# Designing a Minibinder for an RNase H Type-1 Domain Protein, Edit by Edit

The target is an RNase H type-1 domain-containing protein from the plant Coptis chinensis, possibly shown as a single domain: MQMVPSPSPGYMKANCDESKKGNPGPFGIGATFRDDERRIRLVMEKKIGVNTNYLAEVLAILEALEVALEREWVNILIESDSSAAIKVFGTGKLPWWLTQSWENIKGKVVNCIFTTTWREANFSTDLAANKATTMPSTQTYLFEGRPAWIFKWESPHLAYF

The binder is a 68-residue minibinder, and this is its starting sequence: QREKLDLEELLEFLEENGVDFEAFDDDDDFDVDDDGDDFFFVLMNGGNIKILIPKSPEAERALRELIR

Structure prediction before any mutation:
């Protein structure tokens, strides 16, 4: 008889995005973490230097997963507007220097869903990724809850959060 | 709550309800358009990976509702 663990109410949703200044130019990546009540619990931003769109998209997802697992959020919904990046995680064909990180993630996560971004979630993540491109260092910055620089105004049909 | 996604239970539920999708394992070749227009889900449970490609707009909606 299989004992099902007590279900959590839902998933932690991470909307992932990247932004670039110029071509070539520095990339920023960002992720916005919302709980099952759609409240922002964490915002990640990181400057990753000069990269390709493909690699920046993969790194945004990978870094978001690492941050989530550090917080012991083991049931994760990843949303990205890059079908190509999502396919990379589906096939496991990551760049070789990222495979150890991916194997570690696979060993820790319980449930993970990767899918394309629903439109409403992009505004805050776009802001984080854009902000990251101009940061003076490549450190990862984590903001608990809703940072002051994220405004809740997105579209008239969206609720406050 | 019955919202936890058990991968096998999810696949059985989708099949029993006639949802039009294809399922692939991570070592299968699957065709996703290289220009990135295809919608698909990657599901991972305990290190097991399945790729689900909805074959209709109705199937896509069904999959999105399951993860709400």

The binding site on the target combines several surfaces. One strand runs from Asn111 through Thr116, with Leu77 on another strand nearby. Beside them lie a helix carrying Ser83, Ile86, Lys87, Phe89 and Gly90, and a second helix with Trp102 and Lys106. Loops supply Tyr11, Asp36, Arg38, Val109, Val110, Trp118 and Arg119. So the site mixes greasy patches, polar groups and charges of both signs.

Every structure and binding outcome here is computed, and none has been measured in a laboratory.

Each round changes a few residues in the parent sequence, the best design so far. An edit is carried forward only if the variant is predicted to beat that parent.

## 1. L7V and F39R

Leu7 sits on the binder's first helix and has no steady contact with the target. Phe39, on the second helix, only grazes the target's Thr115 and Thr116. The edits shorten the first side chain and swap the second, large and aromatic, for a charged one.

Versus the running best, the L7V and F39R variant is probably the stronger binder, and it becomes the parent sequence. Val7 now packs against the target's Asn111, and its backbone hydrogen-bonds to the same residue. Arg39 makes no steady contact. The new contact at Asn111 may be part of the gain, but the two edits were not tested apart.

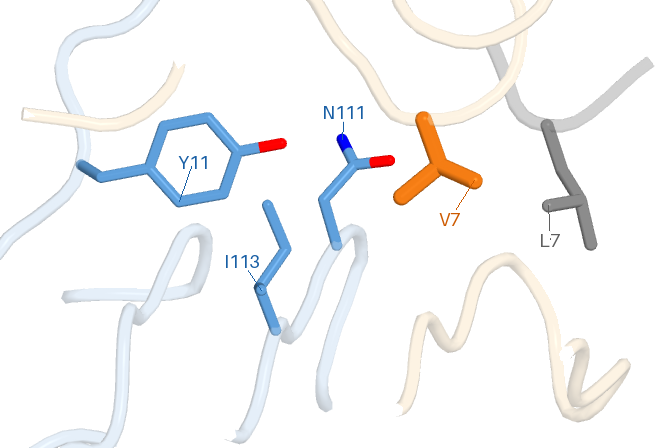
L7V beside the target's Tyr11, Asn111 and Ile113, with the old side chain in gray, the new one in orange and target residues in blue. In every panel, a dashed line is a polar contact in that particular model; the text goes by what most predictions agree on, which may be fewer bonds.

## 2. E3Y and L10Y

Glu3, in the loop at the start of the binder, touches nothing steadily. Leu10, on the first helix, brushes the target's Ile113. Both become tyrosine, which is bulky and aromatic.

The way I see it, E3Y plus L10Y is a loss for predicted binding, so the parent sequence stays. The modelled pose shifts: Tyr10 packs on the target's Pro7 and the binder's Phe13 on Pro5, while Val7 loses its contacts with Asn111. Tyr3 still touches nothing. Tyrosine's extra bulk at position 10 may help push the helix out of place.

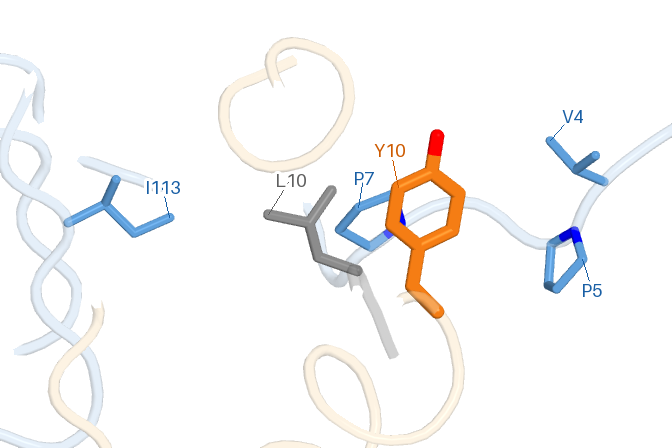
L10Y beside the target's Val4, Pro5, Pro7 and Ile113.

## 3. D34E and F40M

Asp34, on the second helix, has no steady contact. Phe40, in the loop just before the central strand, packs on the target's Ser83, Ile86 and Lys87, and its backbone hydrogen-bonds to Thr115. The edits lengthen one acid and trade an aromatic ring for a flexible, greasy chain.

D34E and F40M together leave the binder a stronger binder, by prediction, and both are carried forward. Met40 keeps Ile86, Lys87 and the backbone bond but gives up Ser83, while Glu34 still touches nothing. The contacts do not explain the improvement.

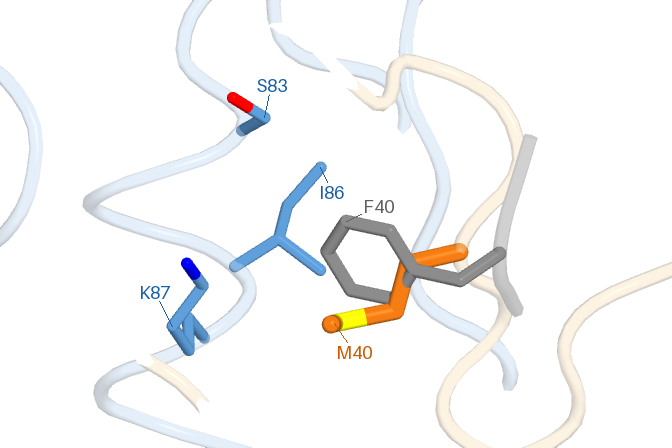
F40M beside the target's Ser83, Ile86 and Lys87.

## 4. F41R and M44I

Both residues sit on the binder's central strand. Phe41 packs on the target's Thr115. Met44 packs on Trp102, Lys106, Val109 and Cys112, and it also pairs backbone to backbone with Cys112. Here an aromatic residue becomes a charged one, and a flexible side chain becomes a branched one.

Per the model, F41R with M44I probably impairs recognition of the target severely, and the parent sequence stays. The variant can no longer be placed reliably on the target, so there are no new contacts to interpret. Arginine's charge may be a poor replacement for greasy Phe41, though Ile44 could be equally responsible.

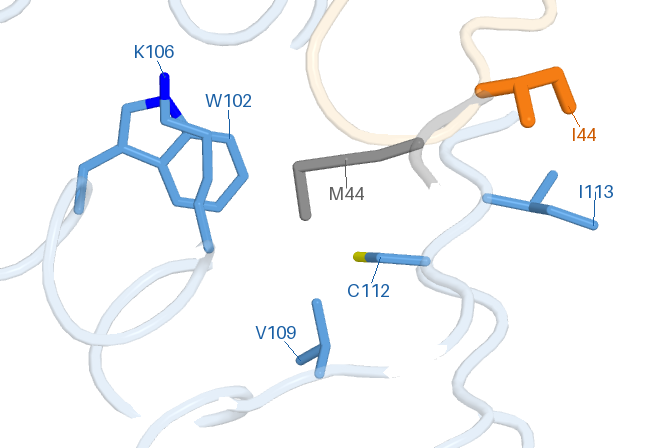
M44I beside the target's Trp102, Lys106, Val109, Cys112 and Ile113.

## 5. D37Y and D38S

These neighbors lie at the end of the second helix. Asp37 comes only marginally close to the target's Ser83, while Asp38 hydrogen-bonds to Thr116 through its backbone. Both edits remove a negative charge.

Versus the running best, the D37Y and D38S variant is probably an equally good binder, which is not enough to replace the parent sequence. Tyr37 gains packing and a hydrogen bond with the target's Lys87. Ser38 keeps the bond to Thr116, as might be expected when the backbone makes it. Why the added Lys87 contact brings no predicted gain is unclear.

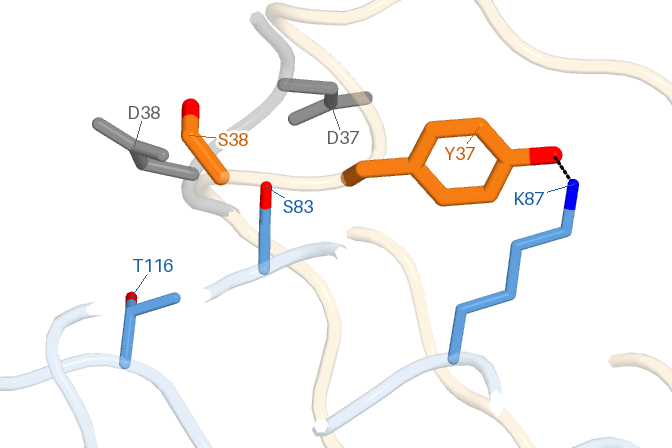
D38S and D37Y beside the target's Ser83, Lys87 and Thr116.

## 6. D35W and L43F

Asp35, on the second helix, has no steady contact. Leu43, on the central strand, packs on the target's Ile113. Both edits bring in large aromatic side chains.

The way I see it, D35W plus L43F is a loss for predicted binding, and neither is kept. Phe43 still packs on Ile113 and Trp35 still touches nothing, but the backbone bond from the binder's Leu5 to the target's Tyr11 disappears. Phenylalanine may be a little too large beside Ile113, although Trp35 could also be at fault.

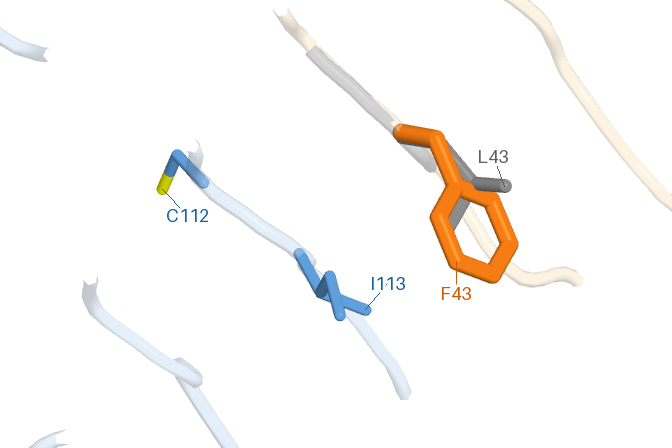
L43F beside the target's Cys112 and Ile113.

## 7. M40F and I49D

Met40 packs on the target's Ile86 and Lys87, with its backbone bonded to Thr115. Ile49, on the binder's third strand, packs on Gly90. One edit restores the starting design's phenylalanine, and the other puts an acid in place of a greasy side chain.

M40F and I49D leave the binder a far weaker binder in the model, so the parent sequence stays. Phe40 regains Ser83 and keeps the other contacts. Asp49 loses Gly90, the pose shifts, and contacts at Tyr11, Asn111 and Thr116 vanish. A charged side chain probably does not suit the greasy role of position 49.

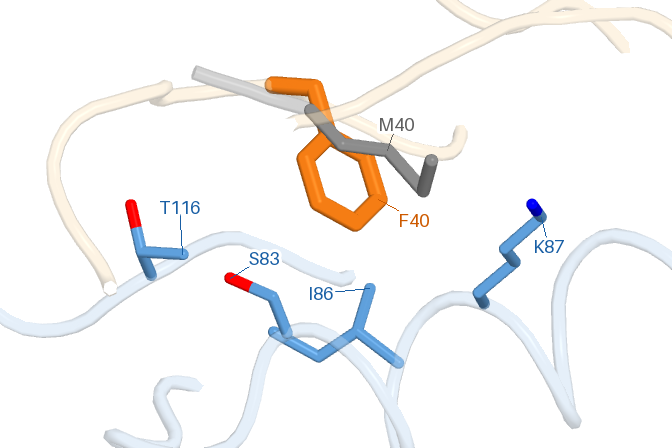
M40F beside the target's Ser83, Ile86, Lys87 and Thr116.

## 8. M40F and I49V

Phenylalanine returns to position 40, where Met40 touches the target's Ile86 and Lys87. This time Ile49, packed on Gly90, becomes valine, a slightly smaller greasy residue.

Per the model, M40F with I49V probably impairs recognition of the target, and the parent sequence is unchanged. The drop is smaller than with aspartate at position 49, and only that residue differs between the two variants. Phe40 again reaches Ser83, Val49 still packs on Gly90, and Met44 loses its contact with Val109. The extra contact at Ser83 evidently does not secure a better prediction.

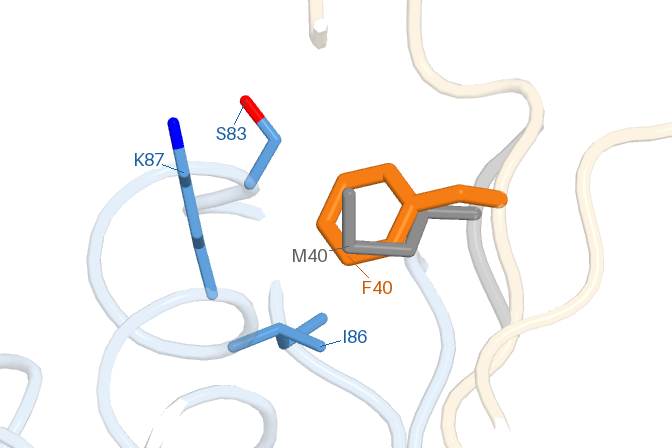
M40F, this time paired with I49V, beside the target's Ser83, Ile86 and Lys87.

## 9. L5K, D6S and D38S

Leu5 lies in the loop before the first helix, and its backbone hydrogen-bonds to the target's Tyr11. Next to it, Asp6 makes only fleeting contact with Tyr11 and Asn111. Asp38 holds Thr116 through its backbone. The edits add a positive charge and remove two negative ones.

Versus the running best, the L5K, D6S and D38S variant is probably the stronger binder, and all three edits enter the parent sequence. Lys5 and Ser38 keep their backbone bonds, Ser6 remains marginal, and the neighboring Lys4 now packs on the target's Asp36. More positive charge near acidic Asp36 may help, but the edits were not separated.

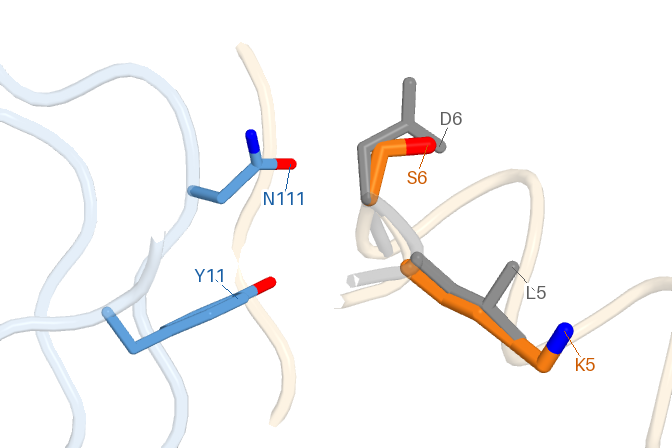
L5K and D6S beside the target's Tyr11 and Asn111.

## 10. S6T, F41Y and M44L

Ser6 barely meets the target's Tyr11 and Asn111. Phe41 packs on Thr115. Met44 covers Trp102, Lys106, Val109 and Cys112 and pairs with the Cys112 backbone. All three replacements are fairly conservative.

The way I see it, S6T, F41Y and M44L together are a large loss for predicted binding, and the parent sequence stays. The pose shifts. Tyr41 moves to Ile86, Lys87 and Gly90 and pairs with the Phe114 backbone, Leu44 packs only on Asn111, and Thr6 has no steady contact. Lys4 and Lys5 lose their contacts with the target. Nothing here shows which edit causes the move.

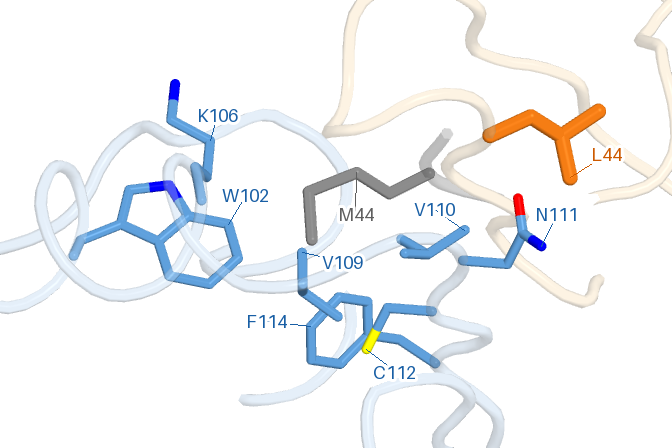
M44L beside the target's Trp102, Lys106, Val109, Val110, Asn111, Cys112 and Phe114.

## 11. K4L, I49V and E60I

Lys4, in the loop at the start of the binder, packs on the target's Tyr11 and Asp36 and forms a salt bridge with Asp36. Ile49 packs on Gly90. Glu60, on the third helix, just reaches Trp118. Two charged residues become greasy, and one greasy residue is trimmed.

K4L, I49V and E60I leave the binder a weaker binder, as predicted, and none is adopted. Leu4 keeps Tyr11 but loses Asp36, Val49 keeps Gly90, and Ile60 has no steady contact. The binder's Arg64 also loses its hydrogen bonds to Thr116. Losing the opposite-charge pairing with Asp36 may contribute.

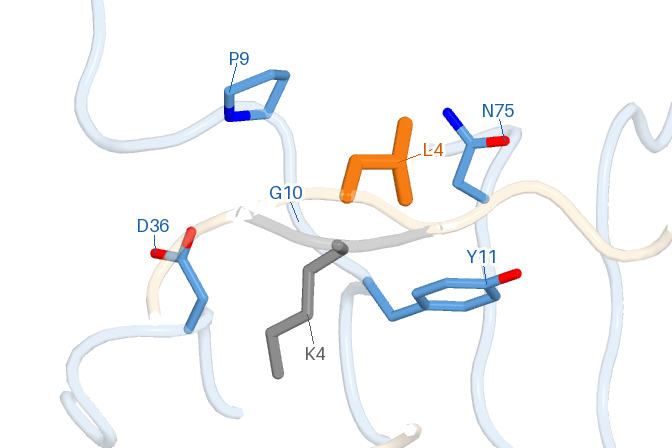
K4L beside the target's Pro9, Gly10, Tyr11, Asp36 and Asn75.

## 12. K4L and F41Y

Lys4, with its salt bridge to the target's Asp36, again becomes leucine. Phe41, packed on Thr115, becomes tyrosine, which adds a polar hydroxyl to the ring.

Per the model, K4L with F41Y probably impairs recognition of the target, so the parent sequence remains. Leu4 now has no steady contact, while Tyr41 still packs on Thr115. Arg64 trades its bonds to Thr116 for a salt bridge with the target's Glu79, and Arg39 packs on Trp118. The contacts alone cannot divide the blame between the two edits.

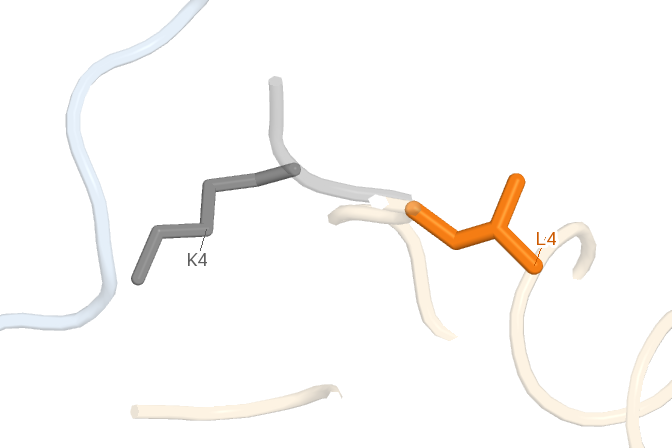
K4L, with the old binder laid onto the new pose; no target residue is close enough to be drawn.

## 13. K4L and M44L

Leucine replaces Lys4 once more, giving up the positive charge that faces the target's Asp36. It also replaces Met44, which packs on Trp102, Lys106, Val109 and Cys112.

Versus the running best, the K4L and M44L variant is probably an equally good binder, and the parent sequence is kept. Leu4 finds Gly10, Tyr11 and Asn75, while Leu44 preserves all of methionine's contacts, including the backbone pairing with Cys112. Leucine is also greasy and similar in size, which may be why it fits. The result also suggests that losing Lys4 need not be costly, and it makes F41Y the likelier problem in the previous round.

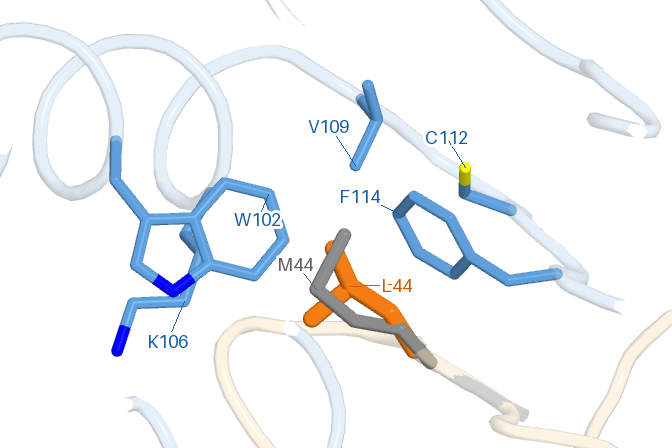
M44L beside the target's Trp102, Lys106, Val109, Cys112 and Phe114.

## 14. D26E and M44L

Asp26, in the long acidic loop, makes slight contact with the target's Gly90 and Thr91. Its replacement is an acid with a longer side chain. Met44, on its patch around Trp102 and Cys112, becomes leucine again.

The way I see it, D26E plus M44L is a large loss for predicted binding, and the parent sequence stays. The model cannot settle on a dependable placement, so the new contacts are unknown. Since M44L was tolerated beside K4L, suspicion leans toward D26E or the combination, but D26E was never tried alone.

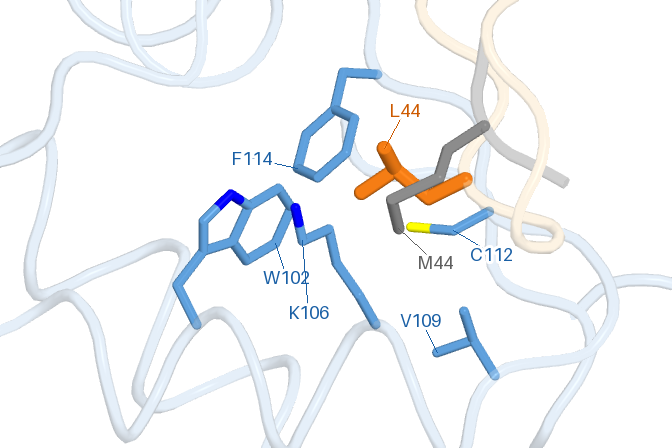
M44L, here paired with D26E, beside the target's Trp102, Lys106, Val109, Cys112 and Phe114.

## 15. N45S, I49V and L63M

Asn45, on the central strand, uses its side chain to hydrogen-bond to Asn111 and to the backbone of Val110 on the target. Ile49 packs on Gly90. Leu63, on the third helix, has no steady contact. The replacements are a shorter polar residue and two greasy ones.

N45S, I49V and L63M leave the binder an equally good binder, by prediction, so the parent sequence does not change. Ser45 keeps the bond to the Val110 backbone but loses Asn111. Val49 stays on Gly90, and Met63 touches nothing. Serine is still polar, which may be enough to hold the Val110 bond.

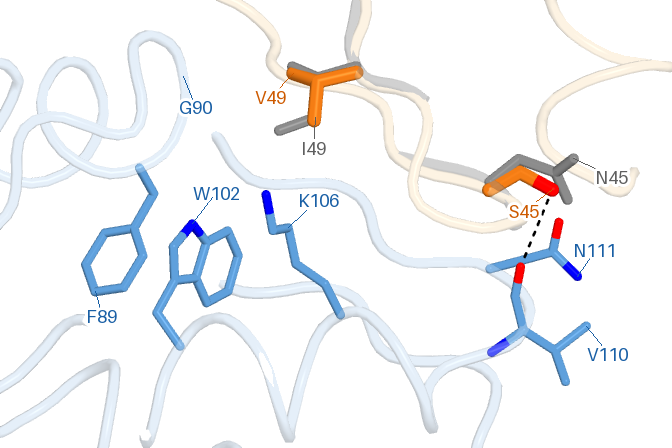
I49V and N45S beside the target's Phe89, Gly90, Trp102, Lys106, Val110 and Asn111.

## 16. V7I and E60L

Val7, on the first helix, packs on the target's Asn111 and bonds to it through its backbone. Glu60, on the third helix, lies at the edge of contact with Trp118. Both edits add greasy surface.

Per the model, V7I with E60L probably impairs recognition of the target, and neither edit is kept. Ile7 retains both Asn111 contacts and adds Ile113, while Leu60 has no steady contact. Elsewhere, Lys4 no longer packs on Asp36, and Arg64 loses its bond to the Thr116 backbone. The added contact at position 7 does not explain the lower ranking.

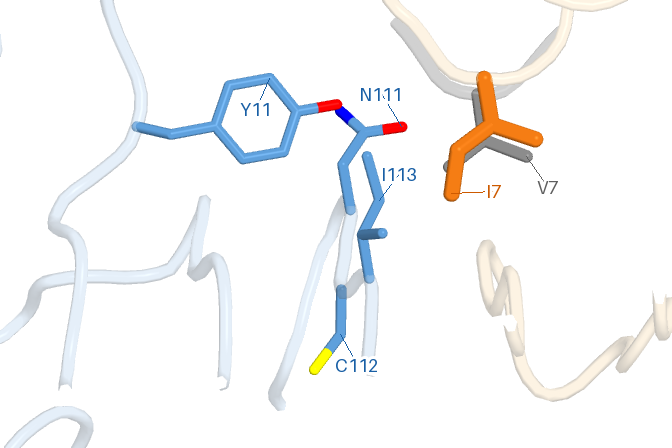
V7I beside the target's Tyr11, Asn111, Cys112 and Ile113.

## 17. D26E, M44R and R61L

Asp26 barely meets the target's Gly90 and Thr91. Met44 packs on Trp102, Lys106, Val109 and Cys112. Arg61, on the third helix, sits near the target's Arg119, a pairing of like charges. The edits lengthen an acid, put a positive charge at position 44 and remove one at position 61.

Versus the running best, the D26E, M44R and R61L variant is probably a far weaker binder, and the parent sequence stands. No trustworthy placement emerges, so its contacts cannot be read. Arg44 would bring a positive charge to the patch containing Lys106, which may be unfavorable, but D26E is again present.

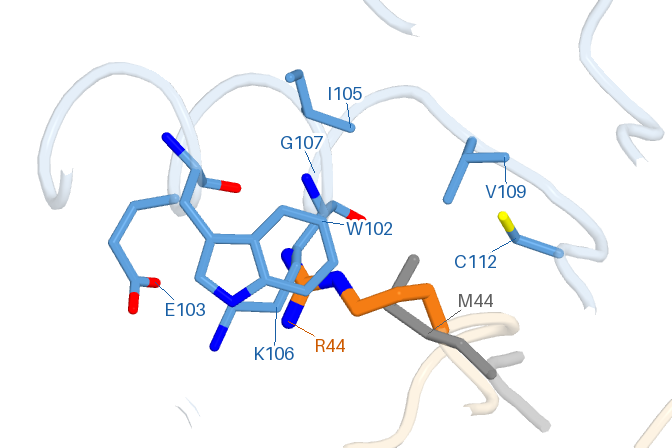
M44R, with the variant laid onto the earlier design's pose, beside the target's Trp102, Glu103, Ile105, Lys106, Gly107, Val109 and Cys112.

## The sequence that comes out ahead

The best design is the one adopted in round 9. It carries L5K, D6S, L7V, D34E, D38S, F39R and F40M, and it is predicted to bind far better than the start, with a confidently modelled interface: QREKKSVEELLEFLEENGVDFEAFDDDDDFDVDEDGDSRMFVLMNGGNIKILIPKSPEAERALRELIR

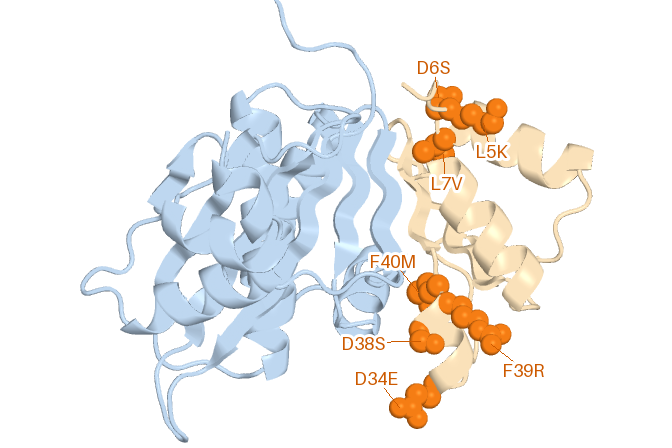
The whole final complex, with the target in pale blue, the binder in pale orange and the side chains that differ from the start as orange spheres.

## What this target wants from a binder

The predictions favor a greasy central strand on the binder. Val42 packs on the target's Gly90 and Phe114, Leu43 on Ile113, and Met44 on the patch around Trp102 and Cys112. At position 44, leucine can stand in for methionine, though not in every combination. Phe41 looks best left alone, since every variant with arginine or tyrosine there ranked lower, always alongside other edits. At position 40, methionine is favored over phenylalanine, even though phenylalanine touches more.

Position 49 calls for a greasy side chain against Gly90. Isoleucine and valine both serve, while aspartate is the clearest thing to avoid. Ile51 on Gly90, and Ile67 on Leu77 and Ile113, appear to play similar roles, but neither was varied.

Polar contacts frame this core. Position 45 wants a small polar side chain that can reach the Val110 backbone. Arg64 bonds to Thr115 and Thr116 and packs on Trp118. Position 38 holds Thr116 through its backbone, so serine works as well as aspartate there. Near Tyr11 and Asp36, lysines at positions 4 and 5 suit the acidic neighbor, though Lys4 seems replaceable.

Some cautions are weaker because the edits came in groups. The predictions give no support for tyrosine at position 10, greasy residues at position 60 or glutamate at position 26. They also warn against counting contacts alone: several variants gained a contact and still ranked no better.